The target was the RepA-like replication initiator from Caudoviricetes.

Target sequence: MRTFGKIKLSAQRDTDWRQLSHTAQWLYWVLIGSEKLTACGAMDYKPKHLAALSPTMTVDGVEGAIDELREHHFVVLDDETDELLLRSFVRNDDVVLNRNMMVAVVKAGRKLASLRLIGVLAFELLRLRGEFPQAGIWEHPEMIDMLRRATPVDVRQSELQSDDGGALVSVGAWSNDTENPY

Starting nanobody, numbered sequentially along its chain: QVQLQESGGGLVQAGGSLRLSCAASGHTDRILITGWFRQAPGKEREFVGAIRKYRGRTSYADSVKDRFTISRDNAKNTVYLEMNNLKPEDTAVYYCAADLRASGAYYEPSVYDYWGQGTQVTVSS

A model of the two together, with the target as the first chain:
Amino acid sequence: MRTFGKIKLSAQRDTDWRQLSHTAQWLYWVLIGSEKLTACGAMDYKPKHLAALSPTMTVDGVEGAIDELREHHFVVLDDETDELLLRSFVRNDDVVLNRNMMVAVVKAGRKLASLRLIGVLAFELLRLRGEFPQAGIWEHPEMIDMLRRATPVDVRQSELQSDDGGALVSVGAWSNDTENPY
Amino acid sequence: QVQLQESGGGLVQAGGSLRLSCAASGHTDRILITGWFRQAPGKEREFVGAIRKYRGRTSYADSVKDRFTISRDNAKNTVYLEMNNLKPEDTAVYYCAADLRASGAYYEPSVYDYWGQGTQVTVSS
């Protein structure tokens, strides 16, 4: 199984990262290092378990930290399924060039109960396809099926919800094959 | 910018109930915590309770726990403070406040970025 998490050295220079409290930064590293993370960077959100990892941490402290991570788009949490996704996890490990690892990513993503988290994952995968169009994973049947069926969600535009009726998430119907090069 | 306006204050007899409203306008989607505070004459501003944007989690000061309830109507961008079994010591100006960062102690007035003008609640014996 996964025995370590990778941290990019440039993370500490990220403007959004530097706006996080030390508790939110701590929580992010706890999540990155969790054995419960799937290959796509998802896990169940269990604040009592997270608070138990430090004798001075409380459930209320974890709730505050996760709210910061949500607001800054490091984490997406589905409040109906209690699943979380580390939004950029699939990009931080440089796994896109490893076909077997990307198969594991797809299989983990397809097991999510949250359609919103599948949409967030699909959006990040579509970005990766644009950057690495020759990676073999894009011709894998399960990847094609997931990207075709998912409604991509760009959390940086959709989390602020306005009454203008046009979050980019709601426009991208996942059944539209003409927007998918496969 | 966020603007907050309290309403619903007034005179009530001990044991009575009031509901205060905090109507928010502007960039209301950026509010992570809405807090209620109160200030009696000659005293410092005191934490009453707060409600978080996500999951609507609430927290209360011990002195009002079990008597006060905070709720939110997202369609109206309004947070409510329902005050039951009011006591003379609840007499104060009540303020709502918005915290856009959620990076500090929600019971501390200094972490809140925007404040309403306040509404007077007077509880007679």

All structures and binding effects described here were computed predictions, and none was measured in a laboratory.

Carrying Thr28→Ile, Leu32→Gly, Arg57→Ser and Glu108→Asp, the binder was predicted to attach less firmly than the starting design, which remained the template, the best design so far. Its Leu32 had rested against target Glu71 and its Arg57 had formed a salt bridge with target Glu63, while the other two residues had no steady partner. Shortening the contacting side chains may have mattered, but the variant could not be placed reliably and no single change could be blamed.

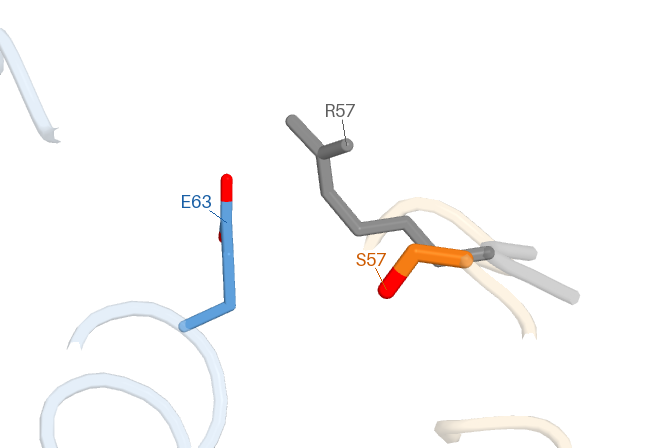
Arg57→Ser beside target Glu63, with the old side chain in gray, the new one in orange and the target in blue. These views use one predicted model apiece and draw its polar contacts as dashes; some don't hold up in repeat predictions, and the text doesn't count them.

In our computational screen, Arg52→Leu, Tyr54→Arg, Arg57→Ser and Ser103→Tyr together were predicted to weaken binding. In the template's CDR2 loop, Arg52 and Arg57 had paired with target Asp67 and Glu63, while Tyr54 had lain against target Asp67 and Arg70 and hydrogen-bonded to Glu71. Binder Ser103 had only grazed the surface. No dependable pose emerged, but removing two salt bridges and bringing a positive charge near target Arg70 were plausible costs.

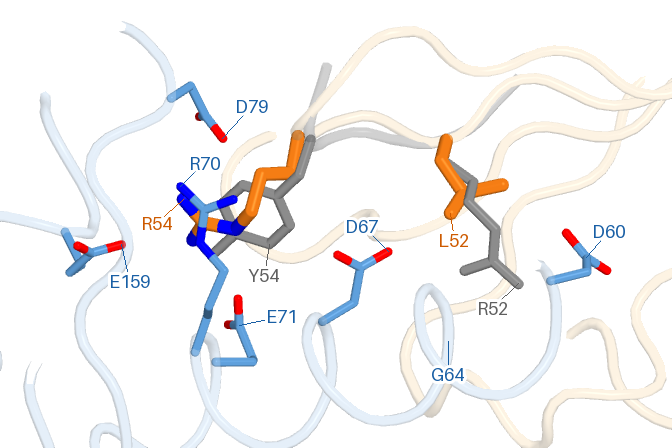
Tyr54→Arg and Arg52→Leu laid onto the template's pose, near target Asp67, Arg70 and Glu71.

The Leu100→Gln variant's engagement with the target was predicted to intensify, and it became the template. Neither side chain at this CDR3 position made a lasting target contact. Elsewhere, binder Arg30 gained packing against target Glu71, and binder Arg52 gained a hydrogen bond to the backbone of target Asp60. The benefit therefore seemed indirect, perhaps because a polar residue let the loop settle differently.

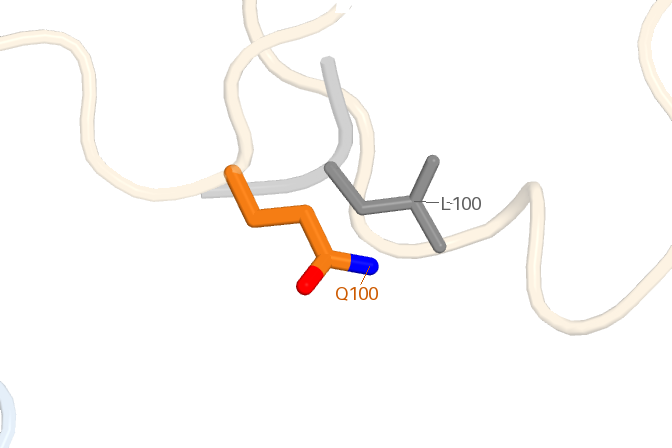
Leu100→Gln, with no target residue close enough to be drawn.

With Leu32→Lys, the modelled binder appeared to bind far less tightly. The CDR1 leucine had nestled against target Asp67, Glu68 and Glu71. Lysine might seem a natural partner for these acids, yet the variant found no well-defined position on the target. In this template, the added charge apparently could not make up for the leucine's fit.

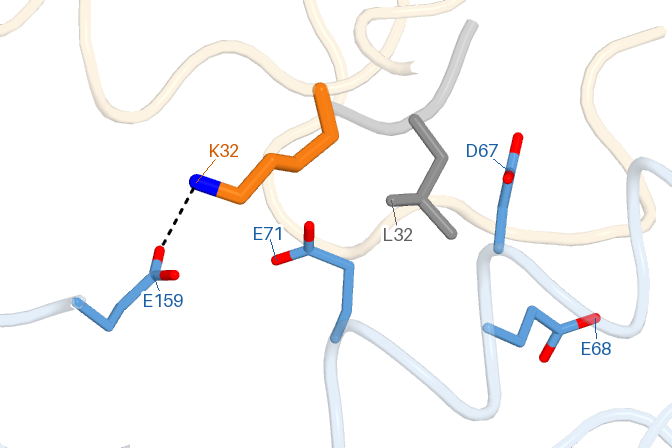
Leu32→Lys beside target Asp67, Glu68 and Glu71.

Carrying Arg55→Lys and Arg57→Ile, the binder was expected to attach much less firmly. Its Arg55 had formed salt bridges with target Asp79 and Asp82 despite the nearby positive charge of target Arg70, whereas its Arg57 had only brushed target Asp60 in this template. Lysine keeps the charge but lacks arginine's broad, forked end, which may have helped span two acids. The uncertain pose and the accompanying change left that idea unproven.

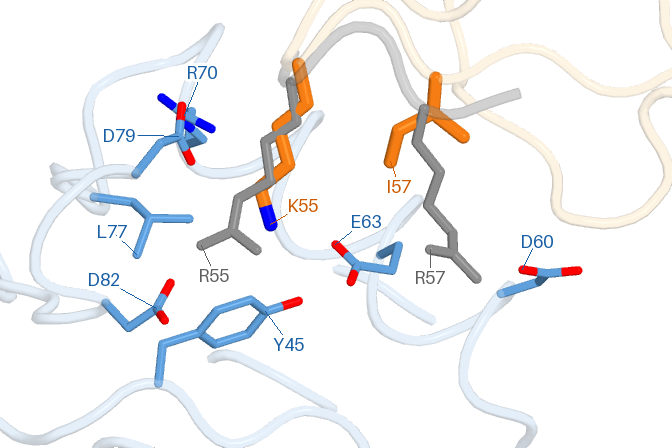
Arg55→Lys and Arg57→Ile, with target Asp60, Glu63, Arg70, Asp79 and Asp82.

In our screen, Ser103→Thr with Tyr106→Trp was predicted to weaken binding sharply. Binder Ser103 had had no stable partner, but binder Tyr106 had both packed against and hydrogen-bonded to target Asp60. Tryptophan is larger and lacks tyrosine's hydroxyl, so it may have fitted poorly there, or the branched threonine may have disturbed the loop. There was no trustworthy pose to distinguish these possibilities.

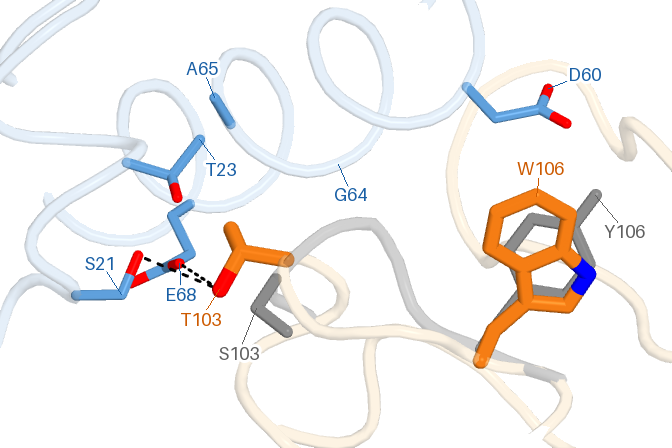
Ser103→Thr and Tyr106→Trp, with target Ser21, Thr23, Asp60 and Glu68.

For the variant with Arg52→His and Tyr106→His, predicted engagement with the target faded. Binder Arg52 had reached the backbone of target Asp60, leaned on Glu63 and formed a salt bridge with Asp67. The shorter, mostly uncharged histidine only just reached Asp67. Binder His106 still lay against target Asp60 but without the hydrogen bond, and binder Leu32 lost its packing against target Asp67. These losses probably added up.

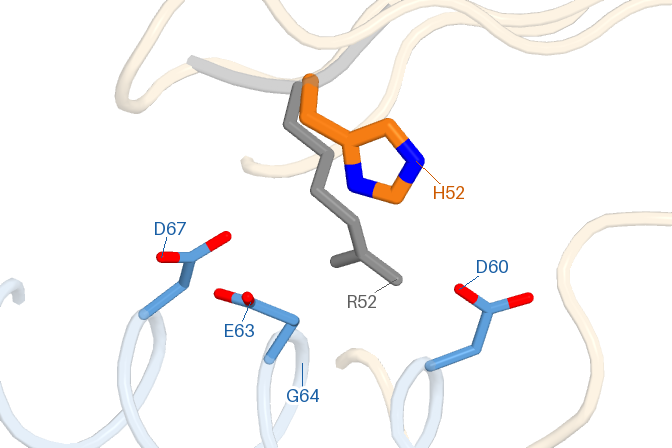
Arg52→His among target Asp60, Glu63, Gly64 and Asp67.

With Arg30→Thr, the binder appeared in the prediction to bind less tightly. This CDR1 arginine had packed against target Glu71 and formed a salt bridge with it. The variant's placement was unclear, but a short, neutral threonine could hardly do the same job. As the only change, it suggested that length or positive charge was useful here.

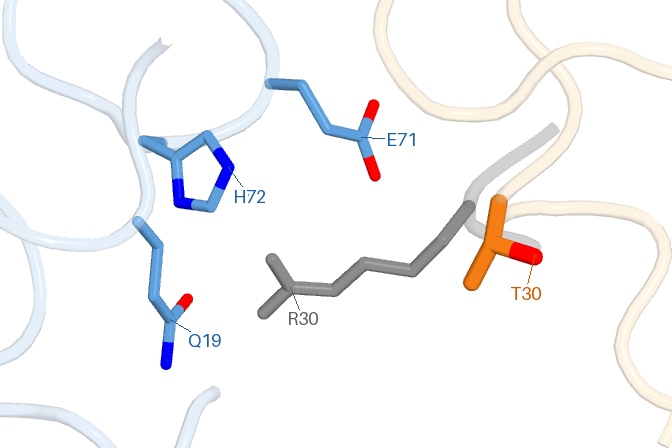
Arg30→Thr near target Gln19, Glu71 and His72.

Carrying Gly104→Ala, the binder was predicted to attach with about equal firmness. The CDR3 glycine had skimmed target Asp60 and Gly61. Alanine, with its extra methyl group, packed against Asp60, and binder Arg30 picked up a contact with target His72. The added contacts brought no clear advantage, so the Leu100→Gln design stayed the template.

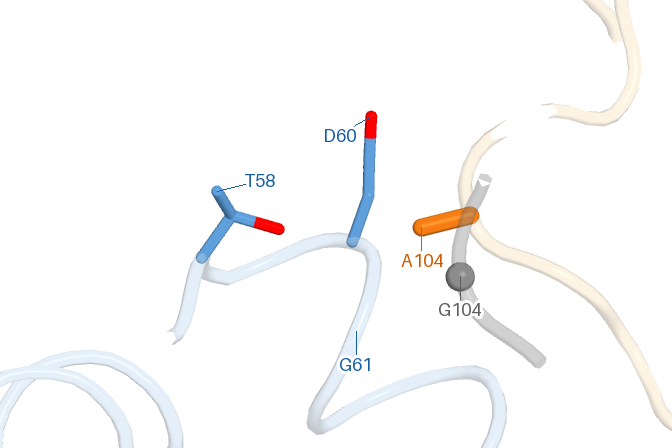
Gly104→Ala beside target Thr58, Asp60 and Gly61.

In our computational screen, the combination of Ala102→Ser, Gly104→Ala, Ala105→Asp and Tyr106→Phe was predicted to strengthen binding, and all four changes entered the template. The pose shifted. Where binder Ala102 had touched target Gly64, serine hydrogen-bonded to target Glu68. Binder Ala104 tucked against target Thr23 and Ala65, with a backbone hydrogen bond to Glu68. Binder Asp105 made only glancing contact, and Phe106 kept the packing against target Asp60 without tyrosine's hydrogen bond.

Binder Ser59 and Ser103 also gained hydrogen bonds, to target Asp60 and the Gly64 backbone respectively, while binder Arg30 lost its packing against target Glu71. The gain plausibly came from reseating CDR3 along the target helix, and could not be assigned to one change.

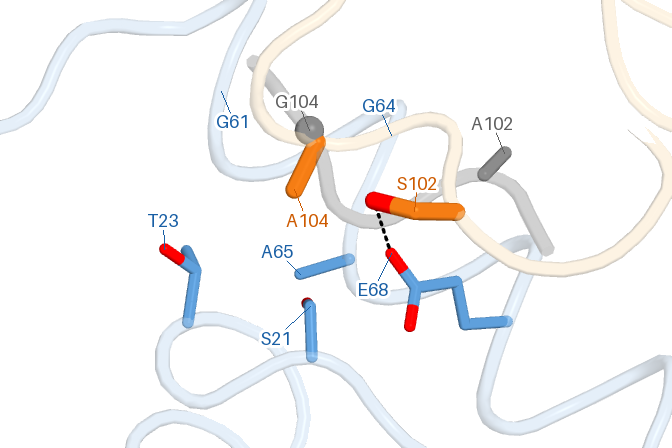
Gly104→Ala and Ala102→Ser, with the old binder laid onto the new pose, near target Thr23, Gly64, Ala65 and Glu68.

For the variant combining Asp29→Tyr, Arg52→Gly, Gly56→Tyr and Phe106→Gly, computed engagement faded greatly. The glycines removed binder Arg52's contacts with target Asp60 and Glu63 and binder Phe106's packing against Asp60, and neither tyrosine found a steady partner. As the binder moved, its Arg57 switched from target Glu63 to Asp67 and its Ser59 lost the bond to Asp60. Letting go of that target aspartate was a likely cause.

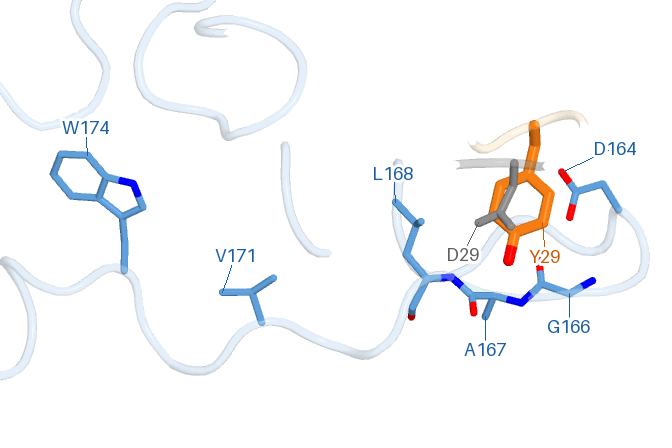
Asp29→Tyr, with target Asp164, Leu168, Val171 and Trp174.

With Leu32→Lys and Thr34→Met, the modelled binder appeared to bind about as tightly as the template, which was kept. Binder Leu32 had lain against target Glu68 and Glu71, whereas lysine packed and formed a salt bridge with Glu71. Binder position 34 had no lasting contact either way. In the shifted pose, binder Arg52 gained a salt bridge to target Asp67, but it, Ser102 and Ser103 lost hydrogen bonds, so gains and losses may have cancelled. Lysine's earlier cost evidently depended on its surroundings.

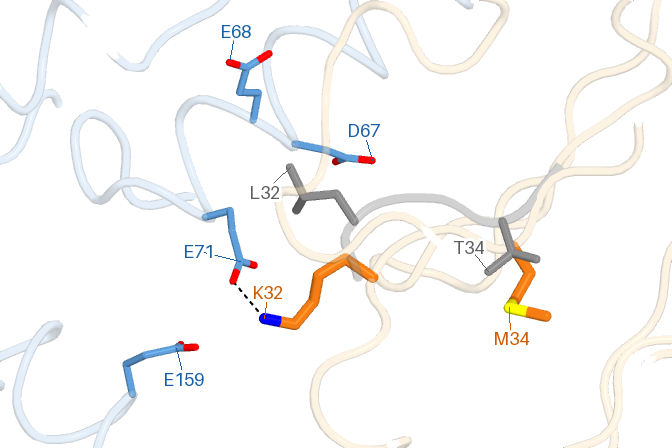
Leu32→Lys and Thr34→Met, with target Asp67, Glu68 and Glu71.

Carrying Leu32→Lys and Arg57→Ser, the binder was expected to attach with much the same firmness, and the template again stood. Binder Lys32 paired with target Glu71, while serine gave up binder Arg57's salt bridge to target Glu63. The pose moved, with the same hydrogen bonds lost and the same bridge gained between binder Arg52 and target Asp67. The binder's Arg57 thus seemed dispensable in this setting.

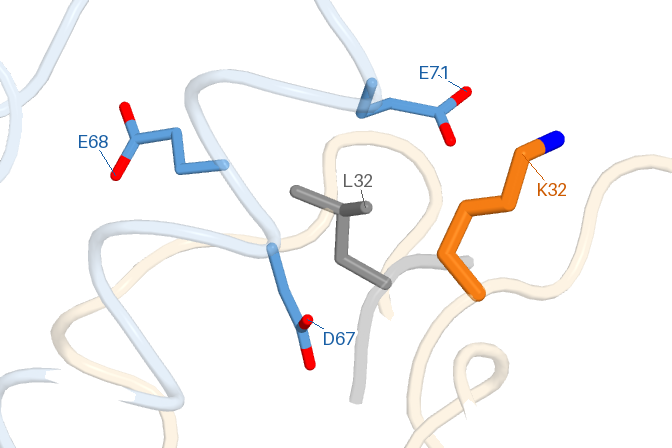
Leu32→Lys near target Asp67, Glu68 and Glu71.

In our screen, Arg30→Lys with Arg52→Glu was predicted to weaken binding severely. Binder Arg30 had paired with target Glu71, and binder Arg52 had bonded to the target's Asp60 backbone and rested on Glu63. No reliable complex was obtained. Lysine preserved the charge, so repulsion between the new glutamate and the acidic helix was the likelier explanation, though it was not tested alone.

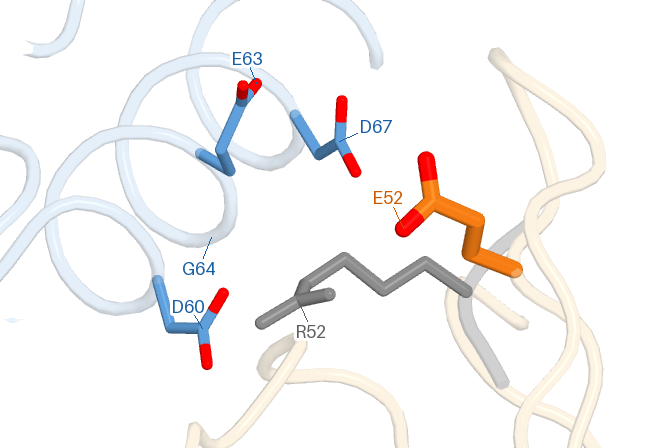
Arg52→Glu among target Asp60, Glu63, Gly64 and Asp67.

For the variant with Arg52→Gln, Arg55→Lys, Ala104→Phe and Phe106→Asp, predicted engagement fell steeply. Its pose was unresolved, but each change disturbed an established contact. The binder's arginines had held target Asp60 and Glu63 on one side and Asp79 and Asp82 on the other. Phenylalanine may have been too bulky for alanine's place against target Thr23 and Ala65, and the new aspartate could have repelled target Asp60.

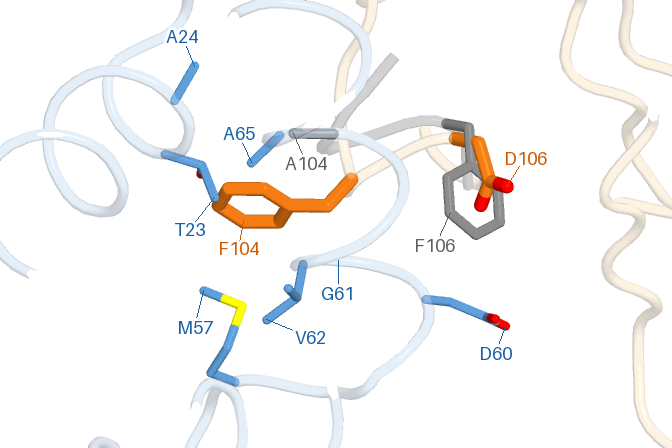
Ala104→Phe and Phe106→Asp laid onto the template's pose, near target Thr23, Asp60 and Ala65.

With Asp29→Tyr, Leu32→Ile, Arg101→Thr and Phe106→Asp, the binder appeared in the prediction to bind far less tightly and had no convincing placement. Its Asp29 had lacked a steady partner, Arg101 had grazed target Gln19 and Glu68, and Leu32 had packed against target Glu68 and Glu71. As in the previous variant, an acid replaced the ring beside target Asp60, a plausible liability, although the other changes could also have contributed.

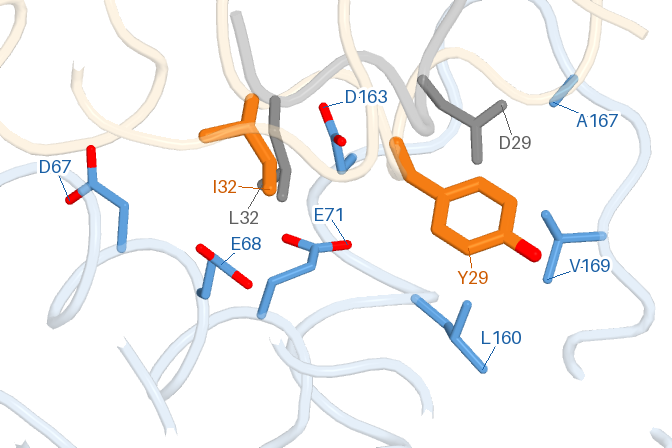
Asp29→Tyr and Leu32→Ile, with target Asp67, Glu68, Glu71 and Asp163.

Carrying Leu32→Lys and Asp99→Ala, the binder was predicted to attach more firmly and became the template. Its Lys32 kept leucine's packing against target Glu71, without a salt bridge, and position 99 made no steady contact before or after. As the pose shifted, binder Ser102 traded its bond to target Glu68 for packing against Asp67 and hydrogen bonds to Glu71. Binder Lys53 lost its salt bridge to target Glu71, and binder Ser103 its bond to target Gly64. Both changes made the binder more positive, which may have suited this acidic site, but the contacts alone did not explain the gain.

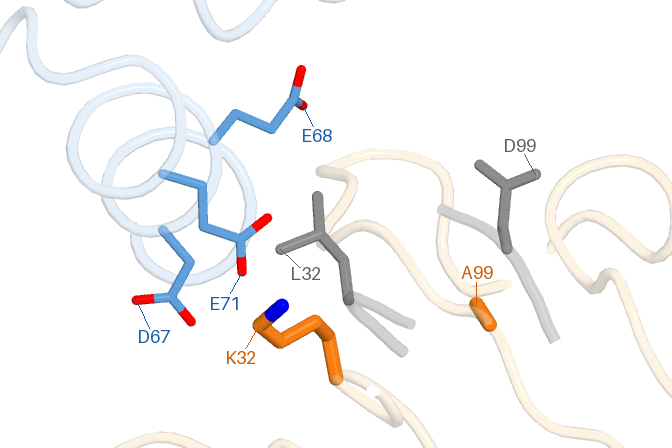
Leu32→Lys and Asp99→Ala, with target Asp67, Glu68 and Glu71.

This last variant was the best overall, with a confidently modelled interface and far better predicted binding than the start. It carried Leu32→Lys, Asp99→Ala, Leu100→Gln, Ala102→Ser, Gly104→Ala, Ala105→Asp and Tyr106→Phe.

Final sequence: QVQLQESGGGLVQAGGSLRLSCAASGHTDRIKITGWFRQAPGKEREFVGAIRKYRGRTSYADSVKDRFTISRDNAKNTVYLEMNNLKPEDTAVYYCAAAQRSSADFYEPSVYDYWGQGTQVTVSS

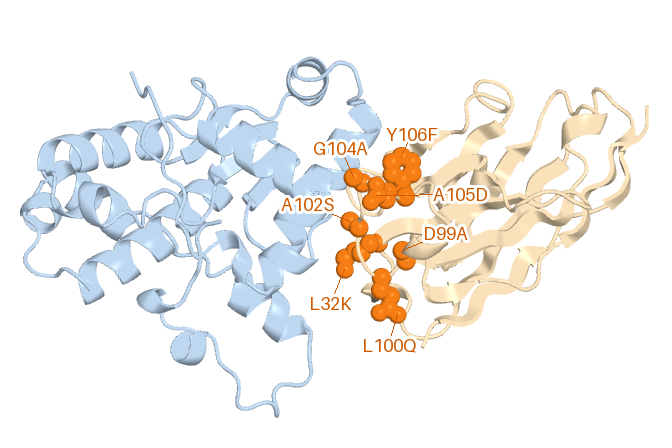
The whole final complex, with the target in pale blue, the binder in pale orange and side chains that differ from the start as orange spheres.

The predictions favored a binder that met the target's acidic helix, from Asp60 to Glu71, with arginines, aromatic rings and small hydrogen-bonding residues. In CDR2, this meant Arg52 at the backbone of target Asp60, Ser59 bonded to the same residue, Tyr54 across target Asp67, Arg70 and Glu71, and Arg55 paired with target Glu63 and Asp79. Binder Arg57 also paired with Glu63 but seemed more replaceable. In CDR3, they favored a small polar Ser102 at target Glu71, a compact Ala104 against target Thr23, Gly64 and Ala65, and Phe106 on target Asp60. Neutral residues at binder positions 99 and 100 featured in the best design without steadily touching the target.

The predictions disfavored threonine in place of binder Arg30, and accepted Lys32 only in variants with the remodelled CDR3. They also argued against replacing binder Arg52 or Arg55, putting a bulky residue at 104, or exchanging the ring at 106 for glycine, histidine or tryptophan, although these were only tried alongside other changes. Every variant with an acid at binder position 52 or 106, facing the target's own acids, was predicted to bind far more weakly.